Scientist: The target is a GAF domain-containing protein from Nocardioidaceae: MSAVTAPSASAARVTRQDRRAERLARGAARRAHRAERRRLKRQDRLSVQLVELHAMTDLLDRAAEVVAGGWVQGAWFTVATEQGSRAVTAYDLPVLRSRPVTGACLVGSVVQAAGGPTTVRSQLVQRTLDAVGHTVHEDPARPLQWCPGPRMRTLGVLELTHWNDAPGRTQQEVVDLLRSSRRTVEVERERCFAEKAALVPAR

The starting nanobody, numbered sequentially rather than by an antibody scheme, is: EVQLVESGGGLVQPGRSLTLSCAASGFAVSDRAMGWYRQAPGKQRELVAAIFQDATKYADSVKGRFTISRDNAKNSIYLQMNSLRPEDTALYYCAALDEAKPKLYWGQGTQVTVSS

Predicted complex (target, then binder):
Amino acid sequence: MSAVTAPSASAARVTRQDRRAERLARGAARRAHRAERRRLKRQDRLSVQLVELHAMTDLLDRAAEVVAGGWVQGAWFTVATEQGSRAVTAYDLPVLRSRPVTGACLVGSVVQAAGGPTTVRSQLVQRTLDAVGHTVHEDPARPLQWCPGPRMRTLGVLELTHWNDAPGRTQQEVVDLLRSSRRTVEVERERCFAEKAALVPAR
Amino acid sequence: EVQLVESGGGLVQPGRSLTLSCAASGFAVSDRAMGWYRQAPGKQRELVAAIFQDATKYADSVKGRFTISRDNAKNSIYLQMNSLRPEDTALYYCAALDEAKPKLYWGQGTQVTVSS
Repeated sequence: MSAVTAPSASAARVTRQDRRAERLARGAARRAHRAERRRLKRQDRLSVQLVELHAMTDLLDRAAEVVAGGWVQGAWFTVATEQGSRAVTAYDLPVLRSRPVTGACLVGSVVQAAGGPTTVRSQLVQRTLDAVGHTVHEDPARPLQWCPGPRMRTLGVLELTHWNDAPGRTQQEVVDLLRSSRRTVEVERERCFAEKAALVPAR
Repeated sequence: EVQLVESGGGLVQPGRSLTLSCAASGFAVSDRAMGWYRQAPGKQRELVAAIFQDATKYADSVKGRFTISRDNAKNSIYLQMNSLRPEDTALYYCAALDEAKPKLYWGQGTQVTVSS
């Protein structure tokens, strides 16, 4: 008459194993959904980065054209006057707004290419200058890293100013640095593009 | 008028230490990026260390041996040079950045000679 008893110990263990498996499956599904959201967010961030890196290559091309048209040491820009080109600082905004820029230093060329002195604090200009600093000072095999904050960027400006103003520096060397910096940005574009492609699911 | 006056150079044996000082006038050292540069005979002037507020940067060749610091009360920056090597022999210059120009202002330099 033992057949009237509760399910065997084996049947009870199977029922507990089923509930445990369901909890594990729900946990796995939640982890999979979070992983998919992270993947999509990473794809979006890489897409934004690629747009910015493209804009940086445009900016560097224009900066090289600015320097090729005229270069200065010890000042941000030169402007045209009735007496010829005159060196001006960033504090000479009314003069810059009313007169054609005829030349720039290294840093000033990027600022001018971006639209003038009001752009100096923009992320595009600042990250472009980070790429120039990387090109001057870092092993080209090392990945491009953004400067962590404005104080470290000020040290970057000190270094780029020293480089631009070095005795014996030439206009062609400045143009060549801006063109080499374009290659630094392109290496980073290739890395970002490859990472984005790797995030796309197979078929 | 911006002025920078270096001191503390000298002749030392390898493995010894020196402290360089740079006294600034005409600006507060807390307000500008400043640095130590060096120029060995026949070489270009190169950055050794730079400081702006709480940010510092070092040349790879001196990391772990040299320390830049700032004393706002004395309006000075310093370079502590430990474990000196013959290749550290150079004329050491203090520099300050005026971002508005931009331009570096330089001191006269102080000689460091590391020799047996």

All structures and outcomes here are computed predictions, with no binding measured.

Is A33L an improvement over the starting design?

Colleague: No, it's predicted to be a large step backward. A33, in the binder's CDR1, rests against target L158. With leucine, the nanobody docks differently and this side chain meets target R151, M152 and L155, suggesting the original spot lacks room.

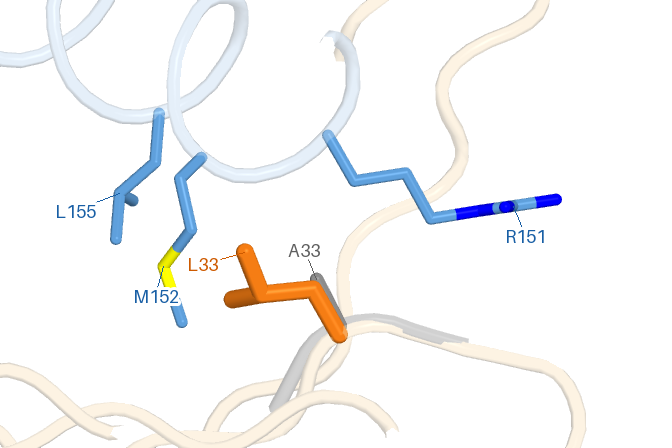
A33L beside target R151, M152 and L155, with the old binder overlaid on the new pose (old side chain gray, new orange, target residues blue). In every panel, a dashed line is a polar contact in that particular model; a bond that most other predictions lack is treated as absent in the text.

Scientist: Judge L104Y: does binding drop?

Colleague: Yes, predicted binding drops sharply. This CDR3 leucine lies against target L158, T161 and H162. Tyrosine yields no reliable docking, perhaps because its ring is too bulky for that helix surface.

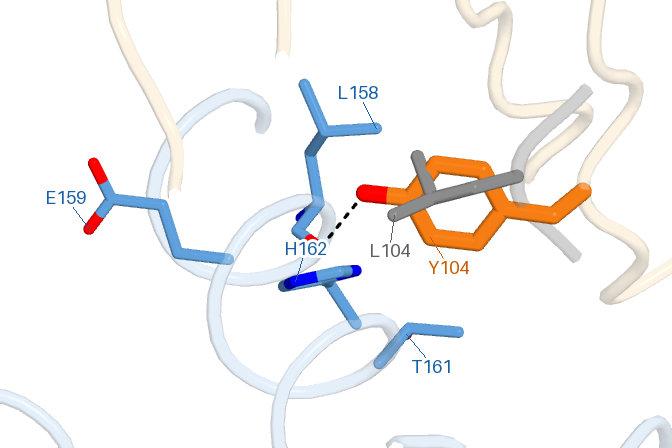
L104Y beside target L158, E159, T161 and H162.

Scientist: Would you keep I51L/K103Q or drop it?

Colleague: Drop it; modelled binding suffers badly, with no convincing complex. I51 in CDR2 only grazes target L155, as K103 in CDR3 does target T161, so the contacts don't explain the loss.

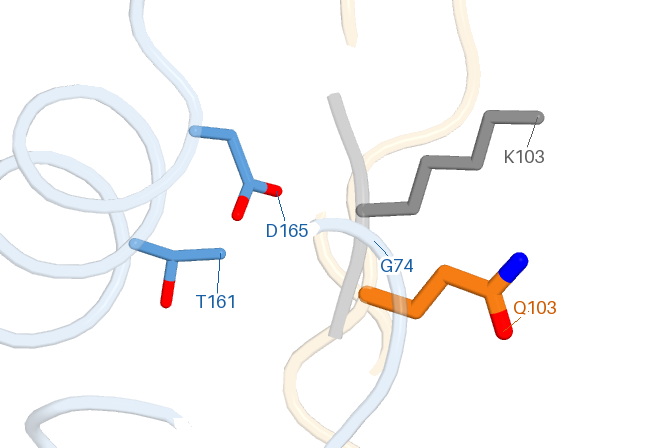
K103Q beside target G74, T161 and D165.

Scientist: Is M34L/Q53N an improvement?

Colleague: No, it's predicted to be far weaker, and its placement is uncertain. M34 in CDR1 hardly reaches target L158, while Q53 in CDR2 hydrogen-bonds to target R151. The shorter asparagine might miss that bond, but either swap could be responsible.

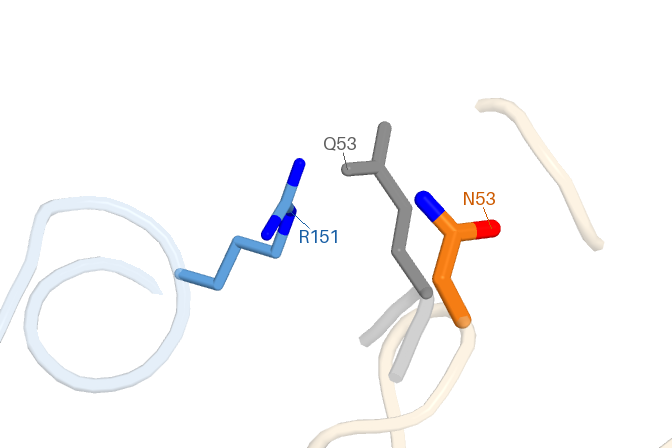
Q53N beside target R151, overlaid on the earlier pose.

Scientist: Does binding drop with L97I?

Colleague: Yes, steeply, in the prediction. L97 in CDR3 nestles against target V157, L158 and T161, whereas the isoleucine candidate has no dependable pose. Isoleucine is similarly hydrophobic but branches nearer the backbone, so shape probably matters here.

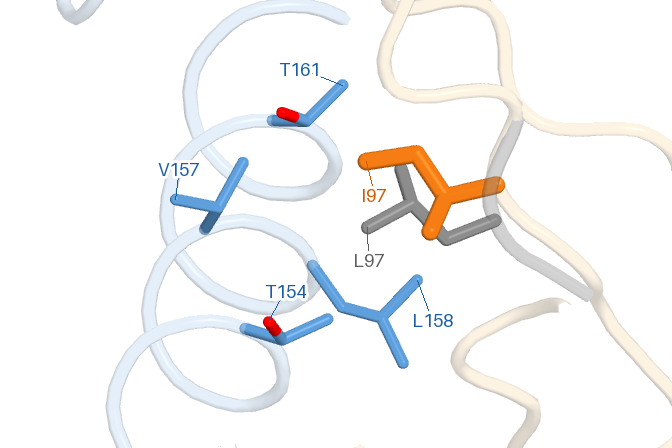
L97I beside target T154, V157, L158 and T161.

Scientist: Would you keep F52Y?

Colleague: Drop it; predicted binding suffers. Either ring at this CDR2 position touches target R151, T154 and L155, so the contacts show no cause. The added hydroxyl may be costly to bury.

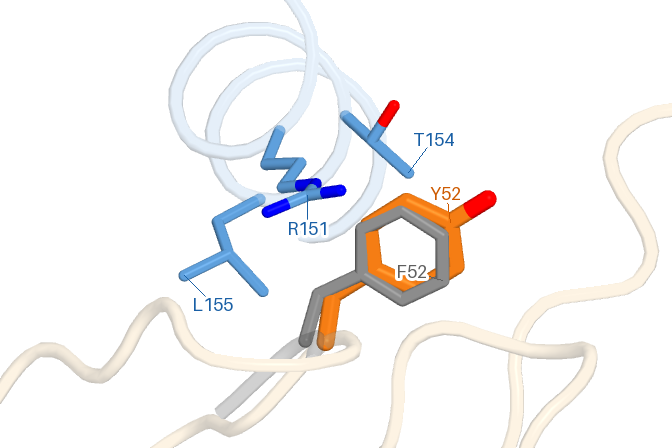
F52Y beside target R151, T154 and L155.

Scientist: Does A33D/I51L improve on the template, still the starting design?

Colleague: No, it's a big step backward in the model, with no trustworthy docking. Aspartate puts a charge where alanine meets the target's hydrophobic L158, which is probably unfavorable. But I51L, near target L155, also appears in an earlier candidate predicted to be weaker, and may contribute.

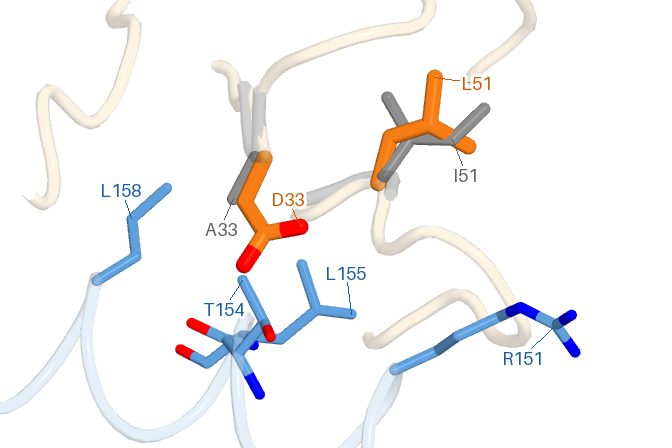
A33D/I51L beside target R151, T154, L155 and L158, overlaid on the earlier pose.

Scientist: Judge P102Y: does binding drop?

Colleague: Yes, predicted binding drops. P102 in CDR3 fits among target A75, W76, C105 and T161. Tyrosine retains only W76, and binder Y37 loses target L158. The ring seems too large to settle there.

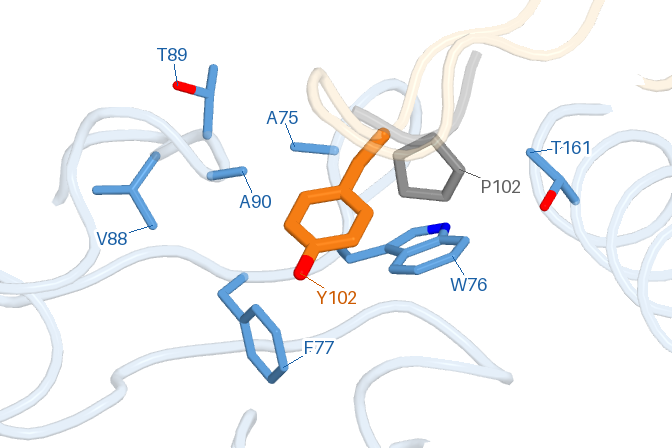
P102Y beside target A75, W76, T89 and T161.

Scientist: Would you keep A33F or drop it?

Colleague: Drop it; binding is expected to suffer heavily. Alanine's contact with target L158 gives way to an uncertain pose. Leucine, aspartate and phenylalanine are all larger than alanine, so their candidates' losses are consistent with a cramped position.

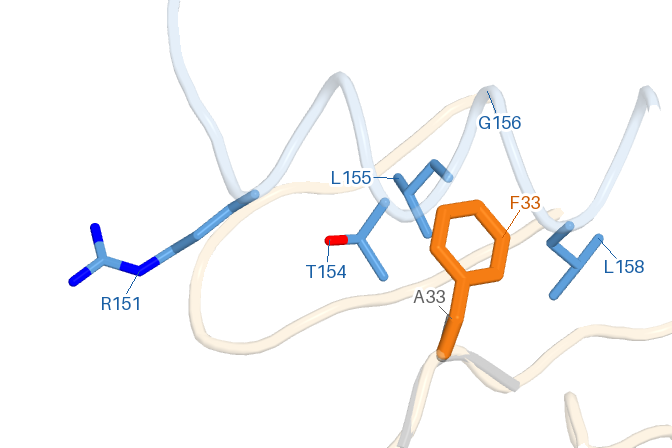
A33F beside target T154, L155 and L158, overlaid on the earlier pose.

Scientist: Is D54R/L97F an improvement?

Colleague: Yes, a predicted improvement, and it becomes the template. F97 keeps leucine's contacts with target V157, L158 and T161, perhaps covering them more fully. In CDR2, D54R trades a salt bridge to target R151 for a nearby like charge, normally unfavorable. Binder K57 gains target M152, while binder A33 and P102 lose target L158 and C105 respectively. Neither swap appears alone, so neither can take the credit.

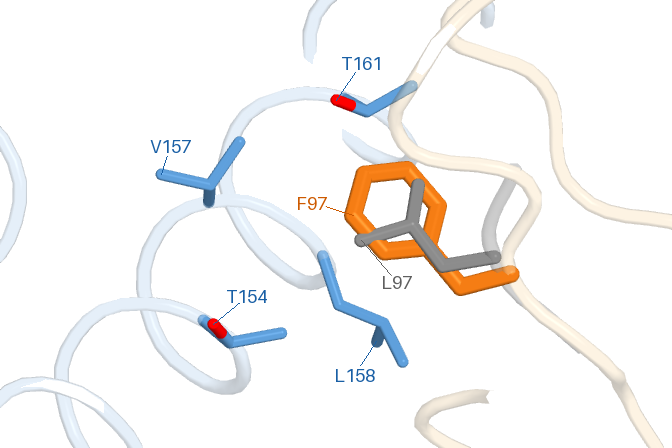
L97F beside target T154, V157, L158 and T161.

Scientist: Judge P102L: does binding drop?

Colleague: No, predicted binding climbs, making this the new template. Proline touches target A75, W76 and T161; leucine keeps W76 and reaches target V107, a plausible hydrophobic match. Binder E99 trades its backbone hydrogen bond to target W76 for a hydrogen bond to target T154. Binder R54 now leans on target R151, while binder A100 loses a backbone bond with target A90.

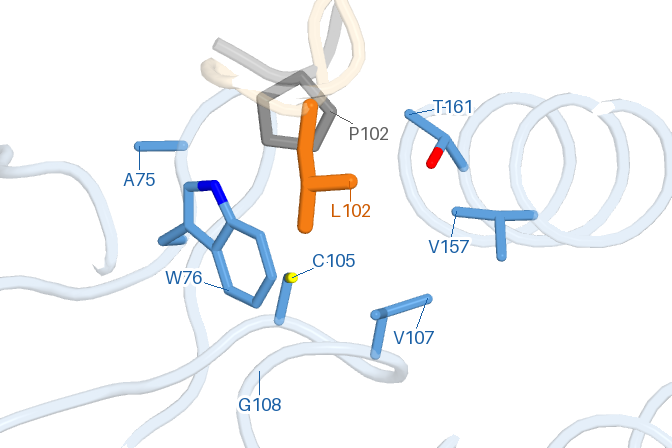
P102L beside target A75, W76, V107 and T161.

Scientist: Would you keep L102V?

Colleague: Drop it; computed binding suffers greatly. Valine touches target W76 and T161 but misses V107, apparently being too short. Binder E99's hydrogen bonding reverts from target T154 to W76, and binder R54 leaves target R151.

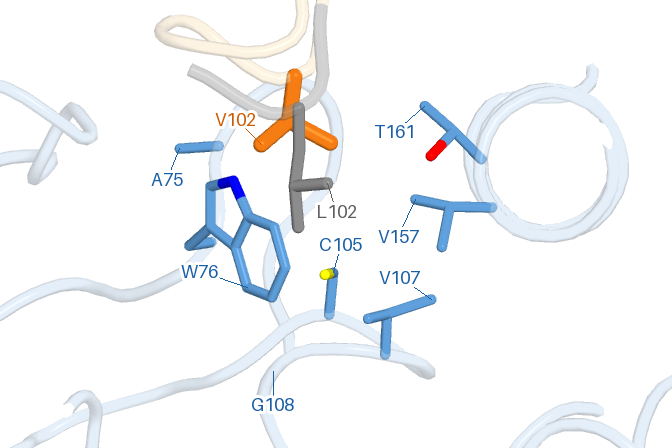
L102V beside target W76, V107 and T161.

Scientist: Is F97W an improvement over the template?

Colleague: No, it's predicted to be much weaker. Tryptophan keeps target V157 and L158 but exchanges T161 for T154. Binder Y37 loses target L158, binder K57 loses target M152, and binder E99 loses its hydrogen bond to target T154. The larger ring may disturb the surrounding fit.

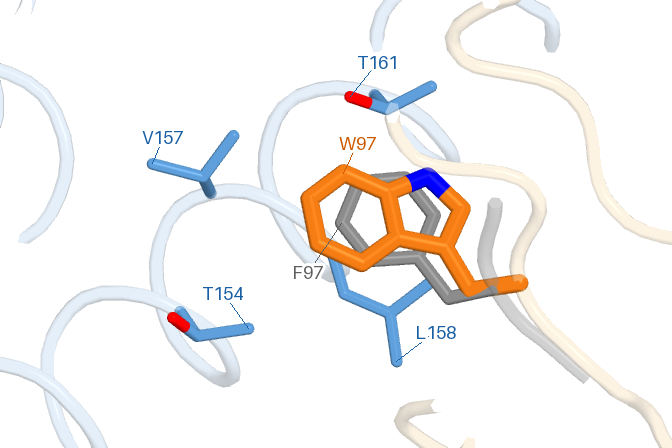
F97W beside target T154, V157, L158 and T161.

Scientist: Does binding drop with Q53Y?

Colleague: No, it holds steady in the model. Tyrosine stays against target R151 without glutamine's hydrogen bond, so that bond looks dispensable. Binder F97 gains target T154, while binder R54 and K57 lose target R151 and M152. The template keeps glutamine.

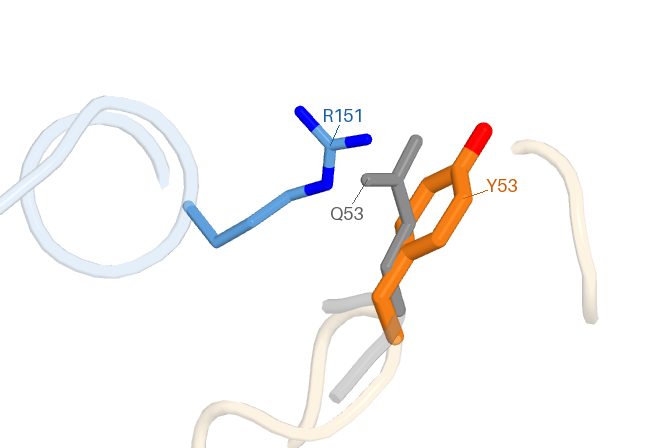
Q53Y beside target R151.

Scientist: Keep or drop A100G?

Colleague: Either way; predicted binding doesn't shift. Glycine at this CDR3 position loses alanine's contact with target Y91 but preserves the backbone hydrogen bond to target W76. The methyl group seems to add little, and the template is unchanged.

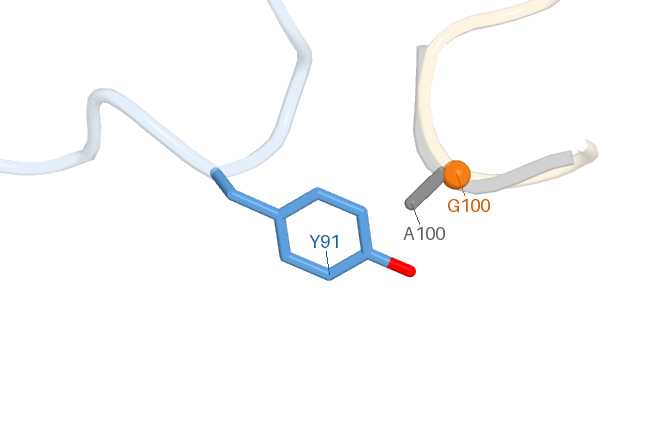
A100G beside target Y91.

Scientist: Is R54Y/E99R an improvement?

Colleague: No, it's a large predicted setback, with a different docking. Binder residue 54 leaves target R151 and merely brushes target H162. Binder residue 99 leaves target T154 for target G133 and H137, a hydrogen bond to the G156 backbone and a salt bridge with E159. New contacts need not mean a better interface, and the swaps' effects can't be separated.

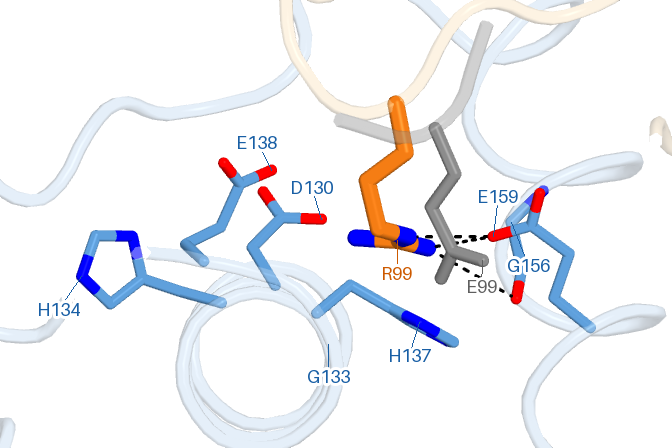
E99R beside target G133, H137, G156 and E159, with the old binder overlaid on the new pose.

Scientist: Judge L102N: does binding drop?

Colleague: Yes, modelled binding falls a long way. Asparagine keeps target W76 and hydrogen-bonds to T161 but loses V107, and binder E99 lets go of target T154. A polar bond apparently can't replace leucine's hydrophobic reach.

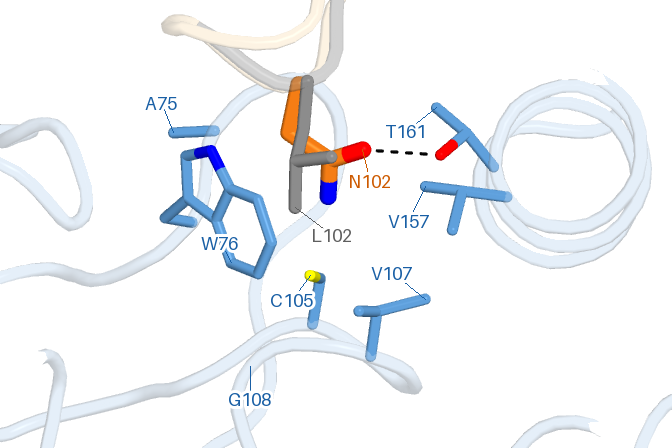
L102N beside target W76, V107 and T161.

Scientist: Would you keep F52L?

Colleague: Drop it; expected binding suffers severely. Phenylalanine spans target R151, T154 and L155, while leucine gives no credible placement. With tyrosine also predicted weaker, an unadorned aromatic ring seems to suit this patch.

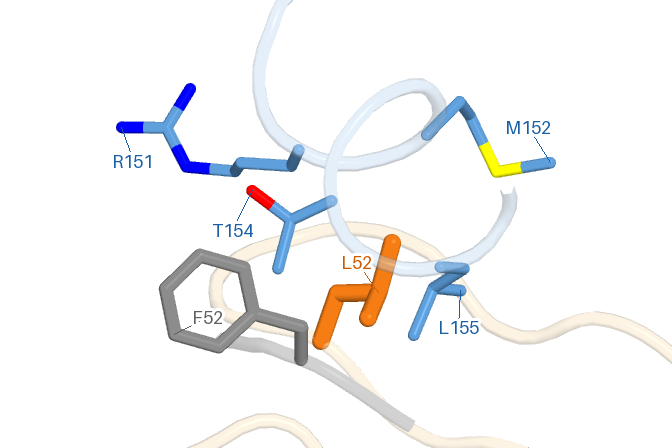
F52L beside target R151, M152, T154 and L155, overlaid on the earlier pose.

Scientist: Which design is best overall?

Colleague: D54R/L97F/P102L, predicted to bind far better than the start, with a confidently modelled interface: EVQLVESGGGLVQPGRSLTLSCAASGFAVSDRAMGWYRQAPGKQRELVAAIFQRATKYADSVKGRFTISRDNAKNSIYLQMNSLRPEDTALYYCAAFDEAKLKLYWGQGTQVTVSS

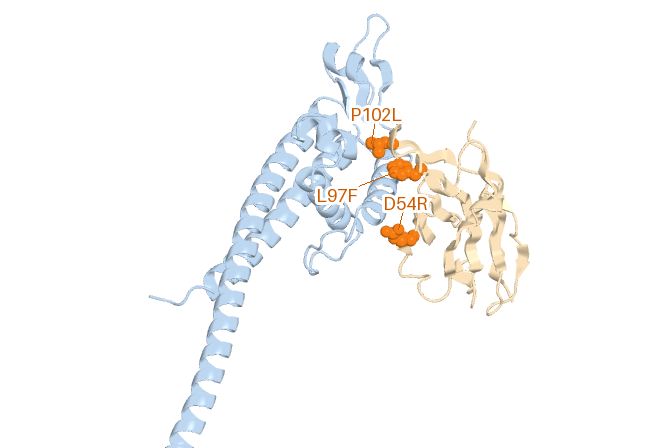
The final complex, with the target pale blue, the binder pale orange and the D54R/L97F/P102L side chains as orange spheres.

Scientist: What does this target want from a binder?

Colleague: The predictions favor closely fitted hydrophobic side chains: binder F52 against target R151, T154 and L155, binder F97 against target V157, L158 and T161, and binder L102 reaching target W76 and V107. Binder L104, with framework Y37 and W106, covers target H162, while binder K57 pairs with target E159. The support for F97 over leucine comes jointly with R54.

Binder positions 53 and 100 tolerate tyrosine and glycine respectively. The predictions argue against enlarging A33, tyrosine or leucine at 52, isoleucine or tryptophan at 97, tyrosine at 104, and short, polar or bulky aromatic side chains at 102.